The target is a protein tyrosine phosphatase, an enzyme that removes phosphate from tyrosine residues.

Target sequence: MIPPMNFGWVIPDELAGSMGPAGFQDLYFLYEQGVRAVIRMEERTIAADSGNMVDLVDMYEPVTDFTPPNLEQTHRMVEFIDRQIQDERPVVVSCYAGIGRTGTVLACYLVHRGDTPPDAINRVRELRPGSIQTPEQEAAVFQYARSLNQPEG

Starting binder, a 94-residue minibinder: MRKYTKEDREKAKELRREIKRSFKLFKKYHRKAMYHKRKGNKRLFRKYKRLAKKYGRRTLPQIMRLVKLYPELVDEETRRYDRELERLWLELNQ

Predicted structure:
Amino acid sequence: MIPPMNFGWVIPDELAGSMGPAGFQDLYFLYEQGVRAVIRMEERTIAADSGNMVDLVDMYEPVTDFTPPNLEQTHRMVEFIDRQIQDERPVVVSCYAGIGRTGTVLACYLVHRGDTPPDAINRVRELRPGSIQTPEQEAAVFQYARSLNQPEG
Amino acid sequence: MRKYTKEDREKAKELRREIKRSFKLFKKYHRKAMYHKRKGNKRLFRKYKRLAKKYGRRTLPQIMRLVKLYPELVDEETRRYDRELERLWLELNQ
């Protein structure tokens, strides 16, 4: 049985993936799961802080379906996830189906935490079957990892 | 069609009554808030906005509980409340 919003934790009580919220019922559901911050990559979604109905933090980073976020977007989303978790606000990463774009960002965050790209991709795919849908999305995880090793003064 | 016991039907009926009660209070205070906003009475607007928000935040979980526990006993009146709750809530925060 598929959970509501295709919701699932990748790091228990810290980081999850889901479909994008379409209305207040979806926002309430996320909040009930323990989520306190929402990343939205899908255009046709409701902002998590809409009308302050549910006490959620919102981050909107639009990414075309079946494409990866660009490197700059990826860094912003990973930094956001890290900040929210440090502030004890569990994060959900969301897109249309909660697997392609979402899976890509989730894997990048695991790389940030120390996984190699293959291990991060495998872990996300095991926890969220079908994740990371295109070669370009998979390549983006490797690109993100390389950007962490580039010397910058 | 799901089979419900008599107890289930009574519990669903009670929950629908709770939703109706909380939604009517939401709408009452929403109306008062918007009236005082139009009159420029910021103190009373803030008072009634806070009250409206209280009952709006009470109503949404009640609707979600009905949908979760008794999906086939959700009536059109409750569906209407759900749609109006979202619209009026957003209006309140403009």

The site combines a helical stretch of the target, carrying F24, Q25, Y28 and F29, with loop residues A22, G23, I46 and S50 through M53. The binder meets it with its second and third helices. All structures and binding effects described here are computed, and however reasonable they look, none has been measured.

The first trial is R79E/D82S, in the binder's third helix. R79 has no lasting contact with the target, while D82 hydrogen-bonds to target Q25. The pair is predicted to boost binding greatly. S82 keeps the hydrogen bond, and E79 stays out of contact. A small neutral hydroxyl may suit Q25 while being cheaper to bury than a carboxylate, but the effects of the two edits cannot be separated. Both are carried forward.

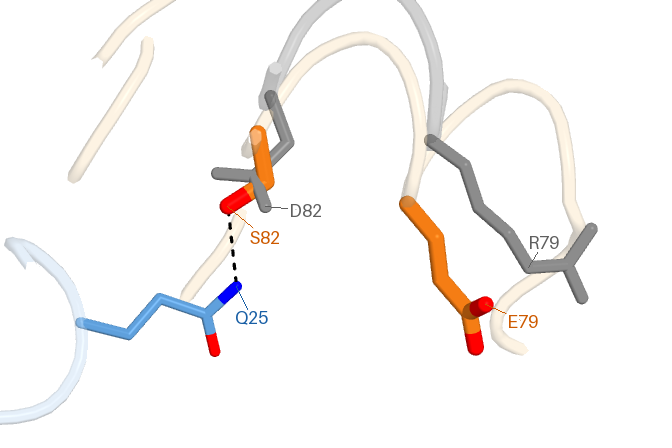
Binder edits D82S and R79E with target Q25, showing old side chains in gray, new ones in orange and target residues in blue. Only one of the repeated predictions is pictured each time, with dashes for its possible hydrogen bonds; some don't hold up in repeat predictions, and the text doesn't count them.

Next comes E86Y/N93Y, replacing binder residues that rest against target F24 and G51, respectively. Predicted affinity is far lower than for the best design so far, and no reliable bound arrangement emerges. Two added rings may be more than these edges of the interface can accommodate.

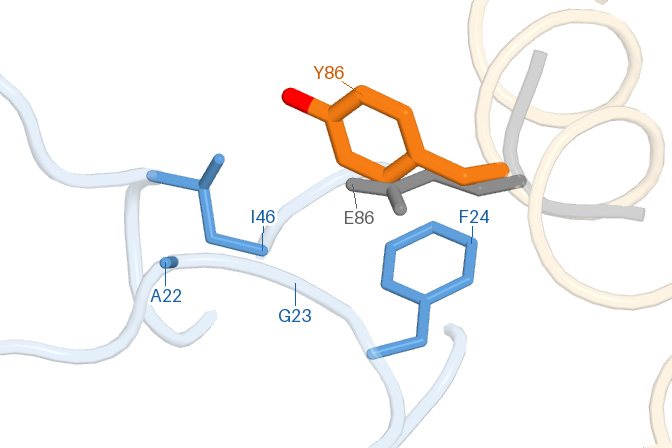
E86Y with target A22, G23, F24 and I46.

In L85W/E86F, the binder's leucine starts out against target M53 and its glutamate against F24. This variant comes out far behind in the prediction, and its placement is uncertain. A hydrophobic patch might seem to invite aromatic side chains, but two adjacent ones could crowd it.

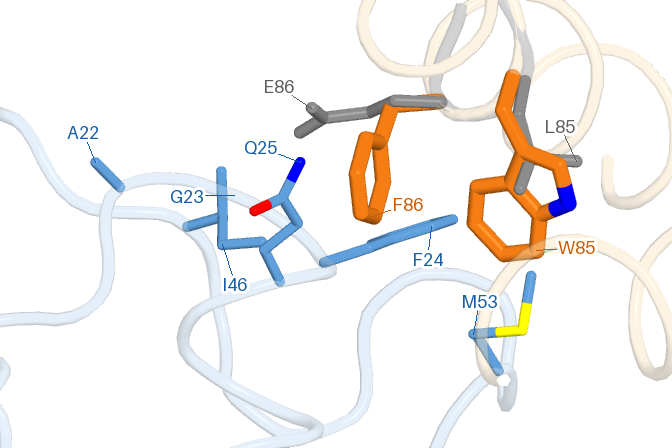
E86F and L85W, overlaid on the earlier design's pose, with target A22, G23, F24, Q25, I46 and M53.

H30Y/P61A changes a first-helix histidine that makes no sustained target contact and a second-helix proline that lies against target Y28. Predicted affinity increases. A61 still touches Y28, Y30 stays off the interface, and binder R57 gains a hydrogen bond to the backbone of target M53 relative to the preceding best design. Alanine restores the backbone NH that proline lacks and may steady the helix, although Y30 could also contribute. Both edits join R79E/D82S in the best design so far.

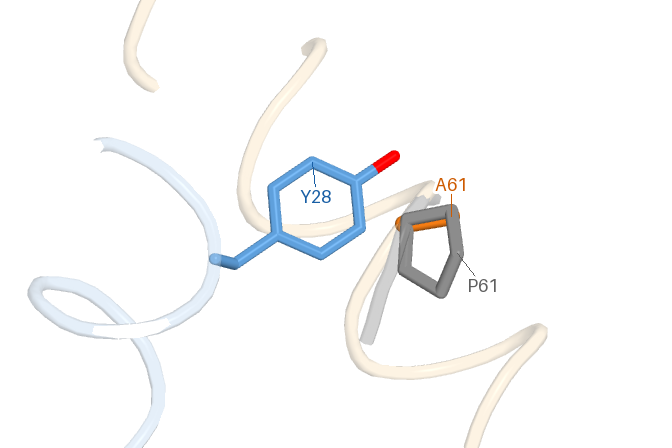
P61A beside target Y28.

L60M/N93S alters the binder's L60, which now nestles among target F24, Q25, Y28 and M53, and N93, which touches target G51. The edits are predicted to diminish binding. M60 reaches the same four residues, but S93 only grazes G51, and binder R57 loses its bond to the M53 backbone. Methionine's flexibility or serine's shorter reach may loosen the fit.

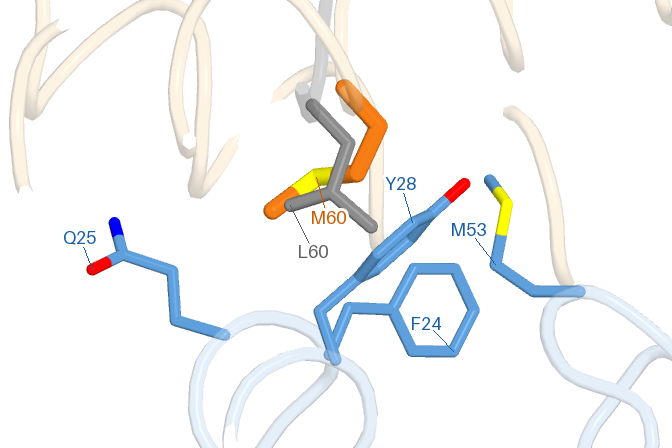
L60M among target F24, Q25, Y28 and M53.

The trial R57N/L90F takes away the binder arginine that hydrogen-bonds to the backbone of target N52 and M53, along with the leucine against target F24 and S50. Predicted affinity decreases sharply, leaving no dependable model of the complex. Asparagine may be too short to reach the loop, and phenylalanine may fit poorly in leucine's space.

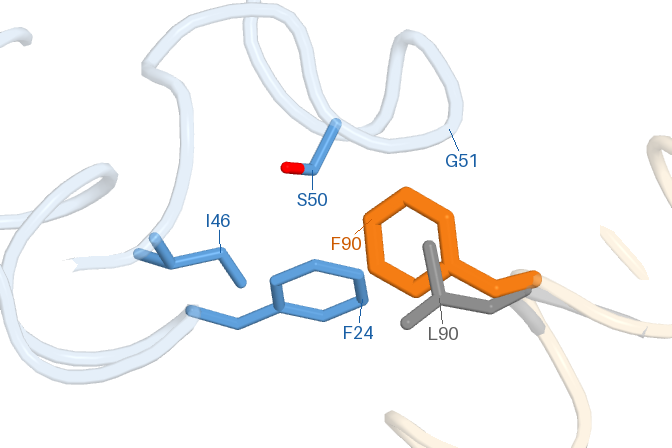
L90F, overlaid on the earlier design's pose, with target F24, I46, S50 and G51.

L60I/L85H edits two binder leucines that both touch target M53, with L60 also meeting F24, Q25 and Y28. The result is a much lower predicted affinity and no clear binding position. Isoleucine branches closer to the backbone and histidine is more polar, so either could disturb the snug hydrophobic fit around M53.

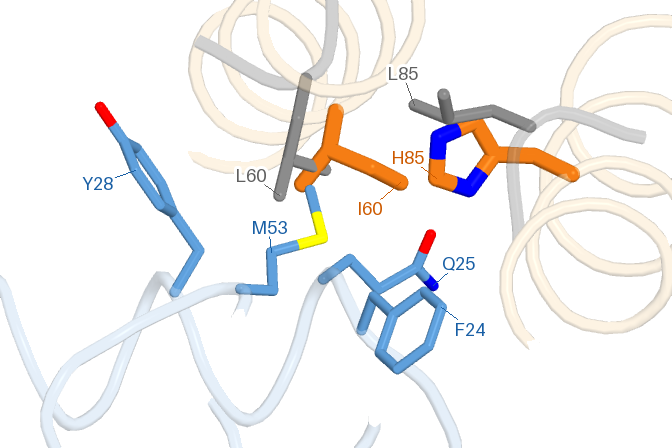
L60I and L85H with target F24, Q25, Y28 and M53.

With W89I/N93T, attention moves to the end of the binder's third helix. W89 contacts target F24, G51 and M53 and hydrogen-bonds to the G51 backbone, while N93 also touches G51. In the prediction, the variant falls far behind. T93 still meets G51, but I89 retains only F24 and M53. Binder R57 also loses its M53 bond, and binder L90 its contact with target S50. Isoleucine has neither the broad ring nor the NH donor of tryptophan, which probably weakens the hold on the loop.

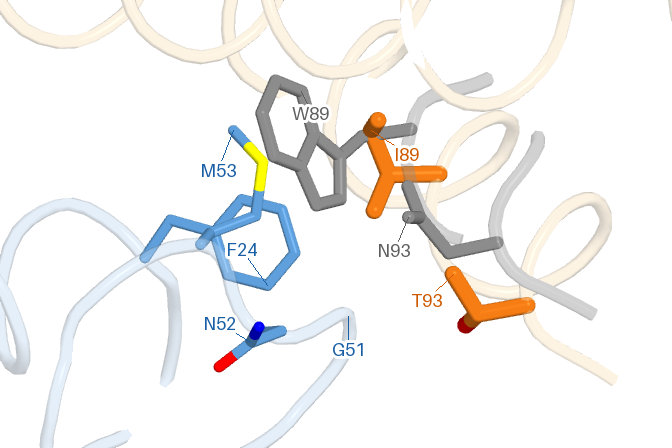
W89I and N93T with target F24, G51, N52 and M53.

R2F/L90W pairs an edit in a binder loop, where R2 has no regular target contact, with one at L90, which lies against target F24 and S50. Together they are predicted to diminish binding severely. Neither new residue holds a contact with the target. Tryptophan may be too large to settle where leucine sat, though an effect of F2 cannot be excluded.

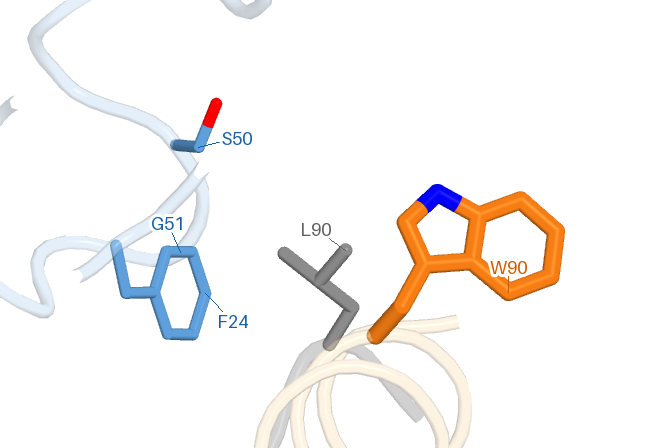
L90W with target F24, S50 and G51.

L85D/N93S replaces the binder residues touching target M53 and G51, respectively. Predicted affinity decreases steeply. D85 makes only glancing contact with target F24 and M53, and S93 just brushes G51. A charged carboxylate is a poor partner for these nonpolar side chains. The drop exceeds that of L60M/N93S, which shares the serine, hinting that the aspartate does much of the damage.

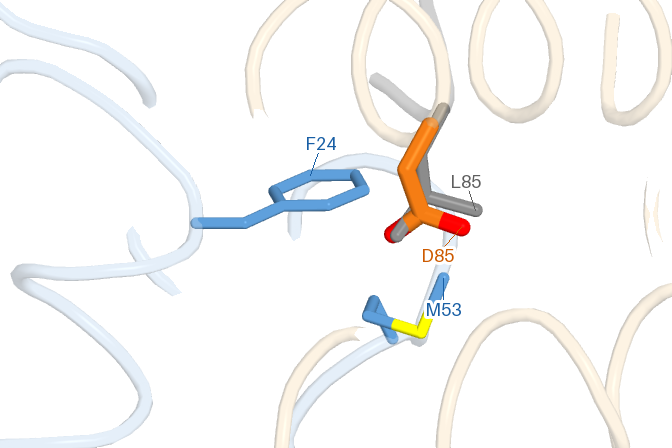
L85D near target F24 and M53.

G56N/R57Y changes neighbors in the binder's second helix. G56 lightly touches target M53, and R57 bonds to the backbone of N52 and M53. Predicted affinity is much lower, and the binder finds no convincing placement. A side chain at position 56 could crowd the loop, while tyrosine cannot reproduce arginine's multiple hydrogen-bond donors.

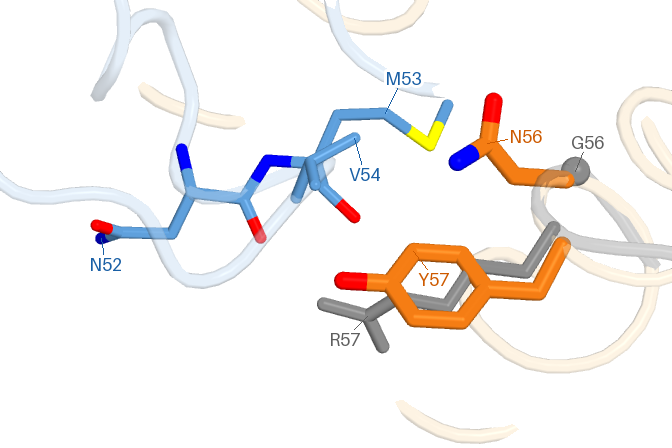
R57Y and G56N, overlaid on the earlier design's pose, with target N52, M53 and V54.

In R57I/A61Y, the binder gives up the same arginine and the alanine beside target Y28. This design comes out well behind in the prediction, by a large margin, and its bound position is unresolved. Isoleucine's side chain cannot hydrogen-bond to the loop, and tyrosine may collide with Y28.

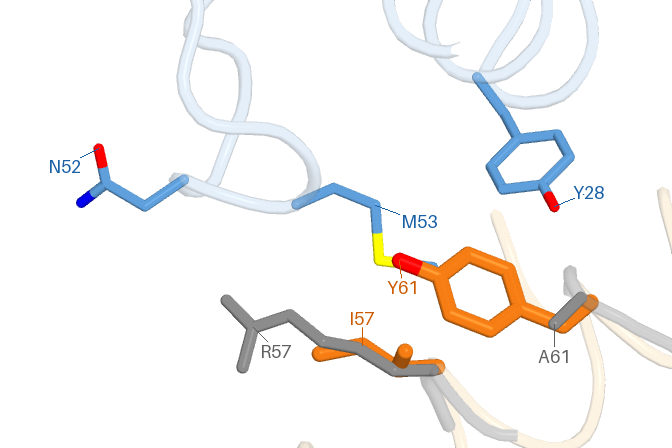
R57I and A61Y with target Y28, N52 and M53.

R57Y/L90H again edits the binder's link to the N52 and M53 backbone, this time with the leucine that meets target F24 and S50. A large decrease in predicted affinity follows. Y57 rests against M53 and bonds to its backbone, but no longer bonds to N52. H90 keeps both of leucine's contacts and adds a hydrogen bond to S50. Binder M64 shifts from target Q25 to F29, and binder N93 leaves G51. The new hydrogen bond apparently cannot make up for the altered fit.

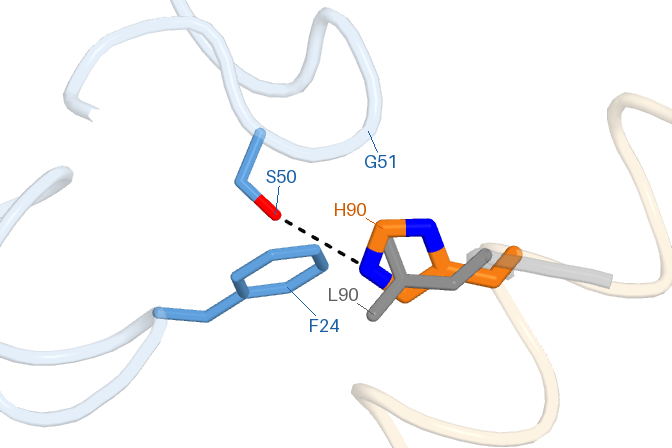
L90H with target F24, S50 and G51.

L60F/A61T changes the two binder residues that share target Y28, with L60 also touching F24, Q25 and M53. The pair is predicted to diminish binding greatly. F60 trades Q25 for target V54, and T61 loses steady contact. Binder K53 gains a bond to the target G51 backbone, and the bond from binder W89 moves from G51 to the S50 backbone. Binder R57 and S82 lose their bonds to target M53 and Q25. The added bulk seems to push the interface out of register.

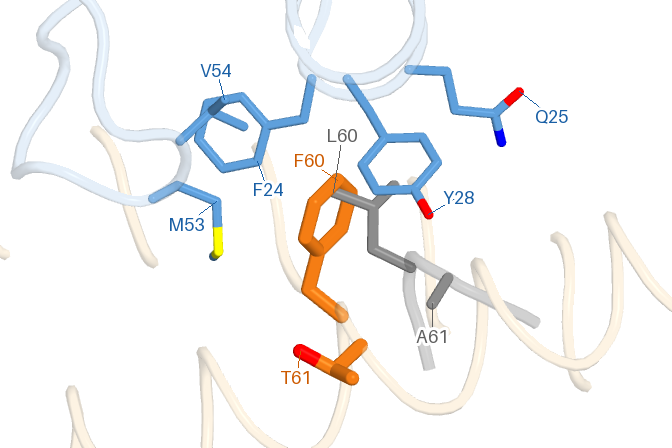
L60F and A61T with target F24, Q25, Y28, M53 and V54.

K32L/W89F replaces a first-helix binder lysine with no stable target contact and the tryptophan that spans target F24, G51 and M53. Predicted affinity is lower. F89 touches all three but cannot make tryptophan's bond to the G51 backbone, although binder N93 now makes one. The loss is smaller than with W89I/N93T, which suggests that an aromatic ring does part of tryptophan's job, though the accompanying edits differ.

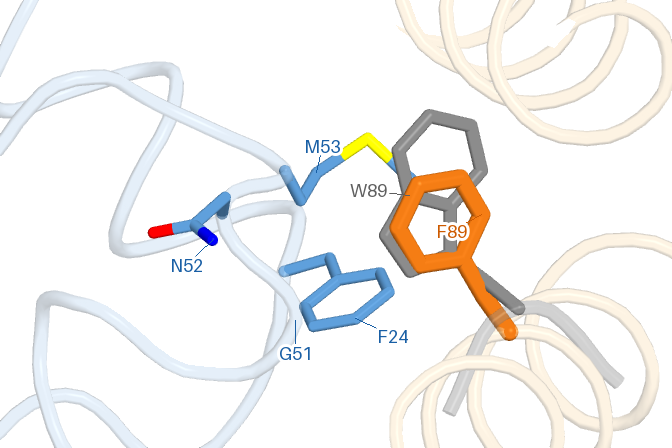
W89F with target F24, G51, N52 and M53.

The best design overall carries H30Y/P61A/R79E/D82S. Its predicted affinity is far higher than that of the starting binder, and its interface is modelled with confidence.

Final sequence: MRKYTKEDREKAKELRREIKRSFKLFKKYYRKAMYHKRKGNKRLFRKYKRLAKKYGRRTLAQIMRLVKLYPELVDEETERYSRELERLWLELNQ

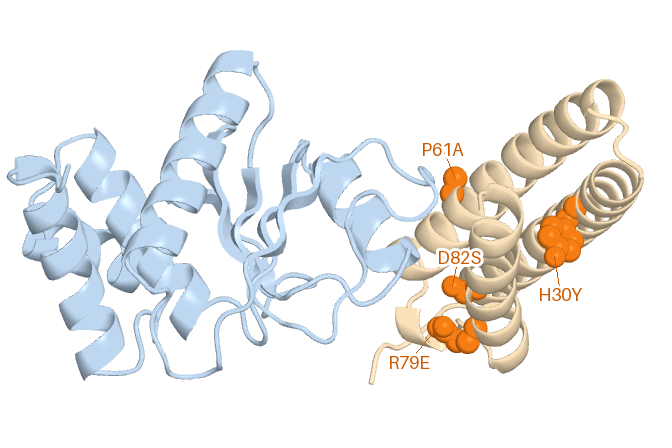
The final complex, with the target in pale blue, the binder in pale orange and side chains that differ from the start as orange spheres.

Because every trial pairs two edits, preferences at single positions remain inferences. The predictions favor a closely fitted hydrophobic core: binder leucines at 60, 85 and 90 against the target patch formed by F24, Y28 and M53, with M64 beside Q25 and Y28. They favor arginine at 57 and tryptophan at 89 to hydrogen-bond to the target's loop backbone, supported by N93 against G51. Small residues suit the target helix, with alanine at 61 against Y28 and serine at 82 bonding to Q25, while glutamate remains at 86 beside F24. The changes to avoid, as modelled, are aromatic rings at 60, 61, 85, 86, 90 or 93, polar or charged replacements for the core leucines, and any loss of the hydrogen-bond donors at 57 and 89.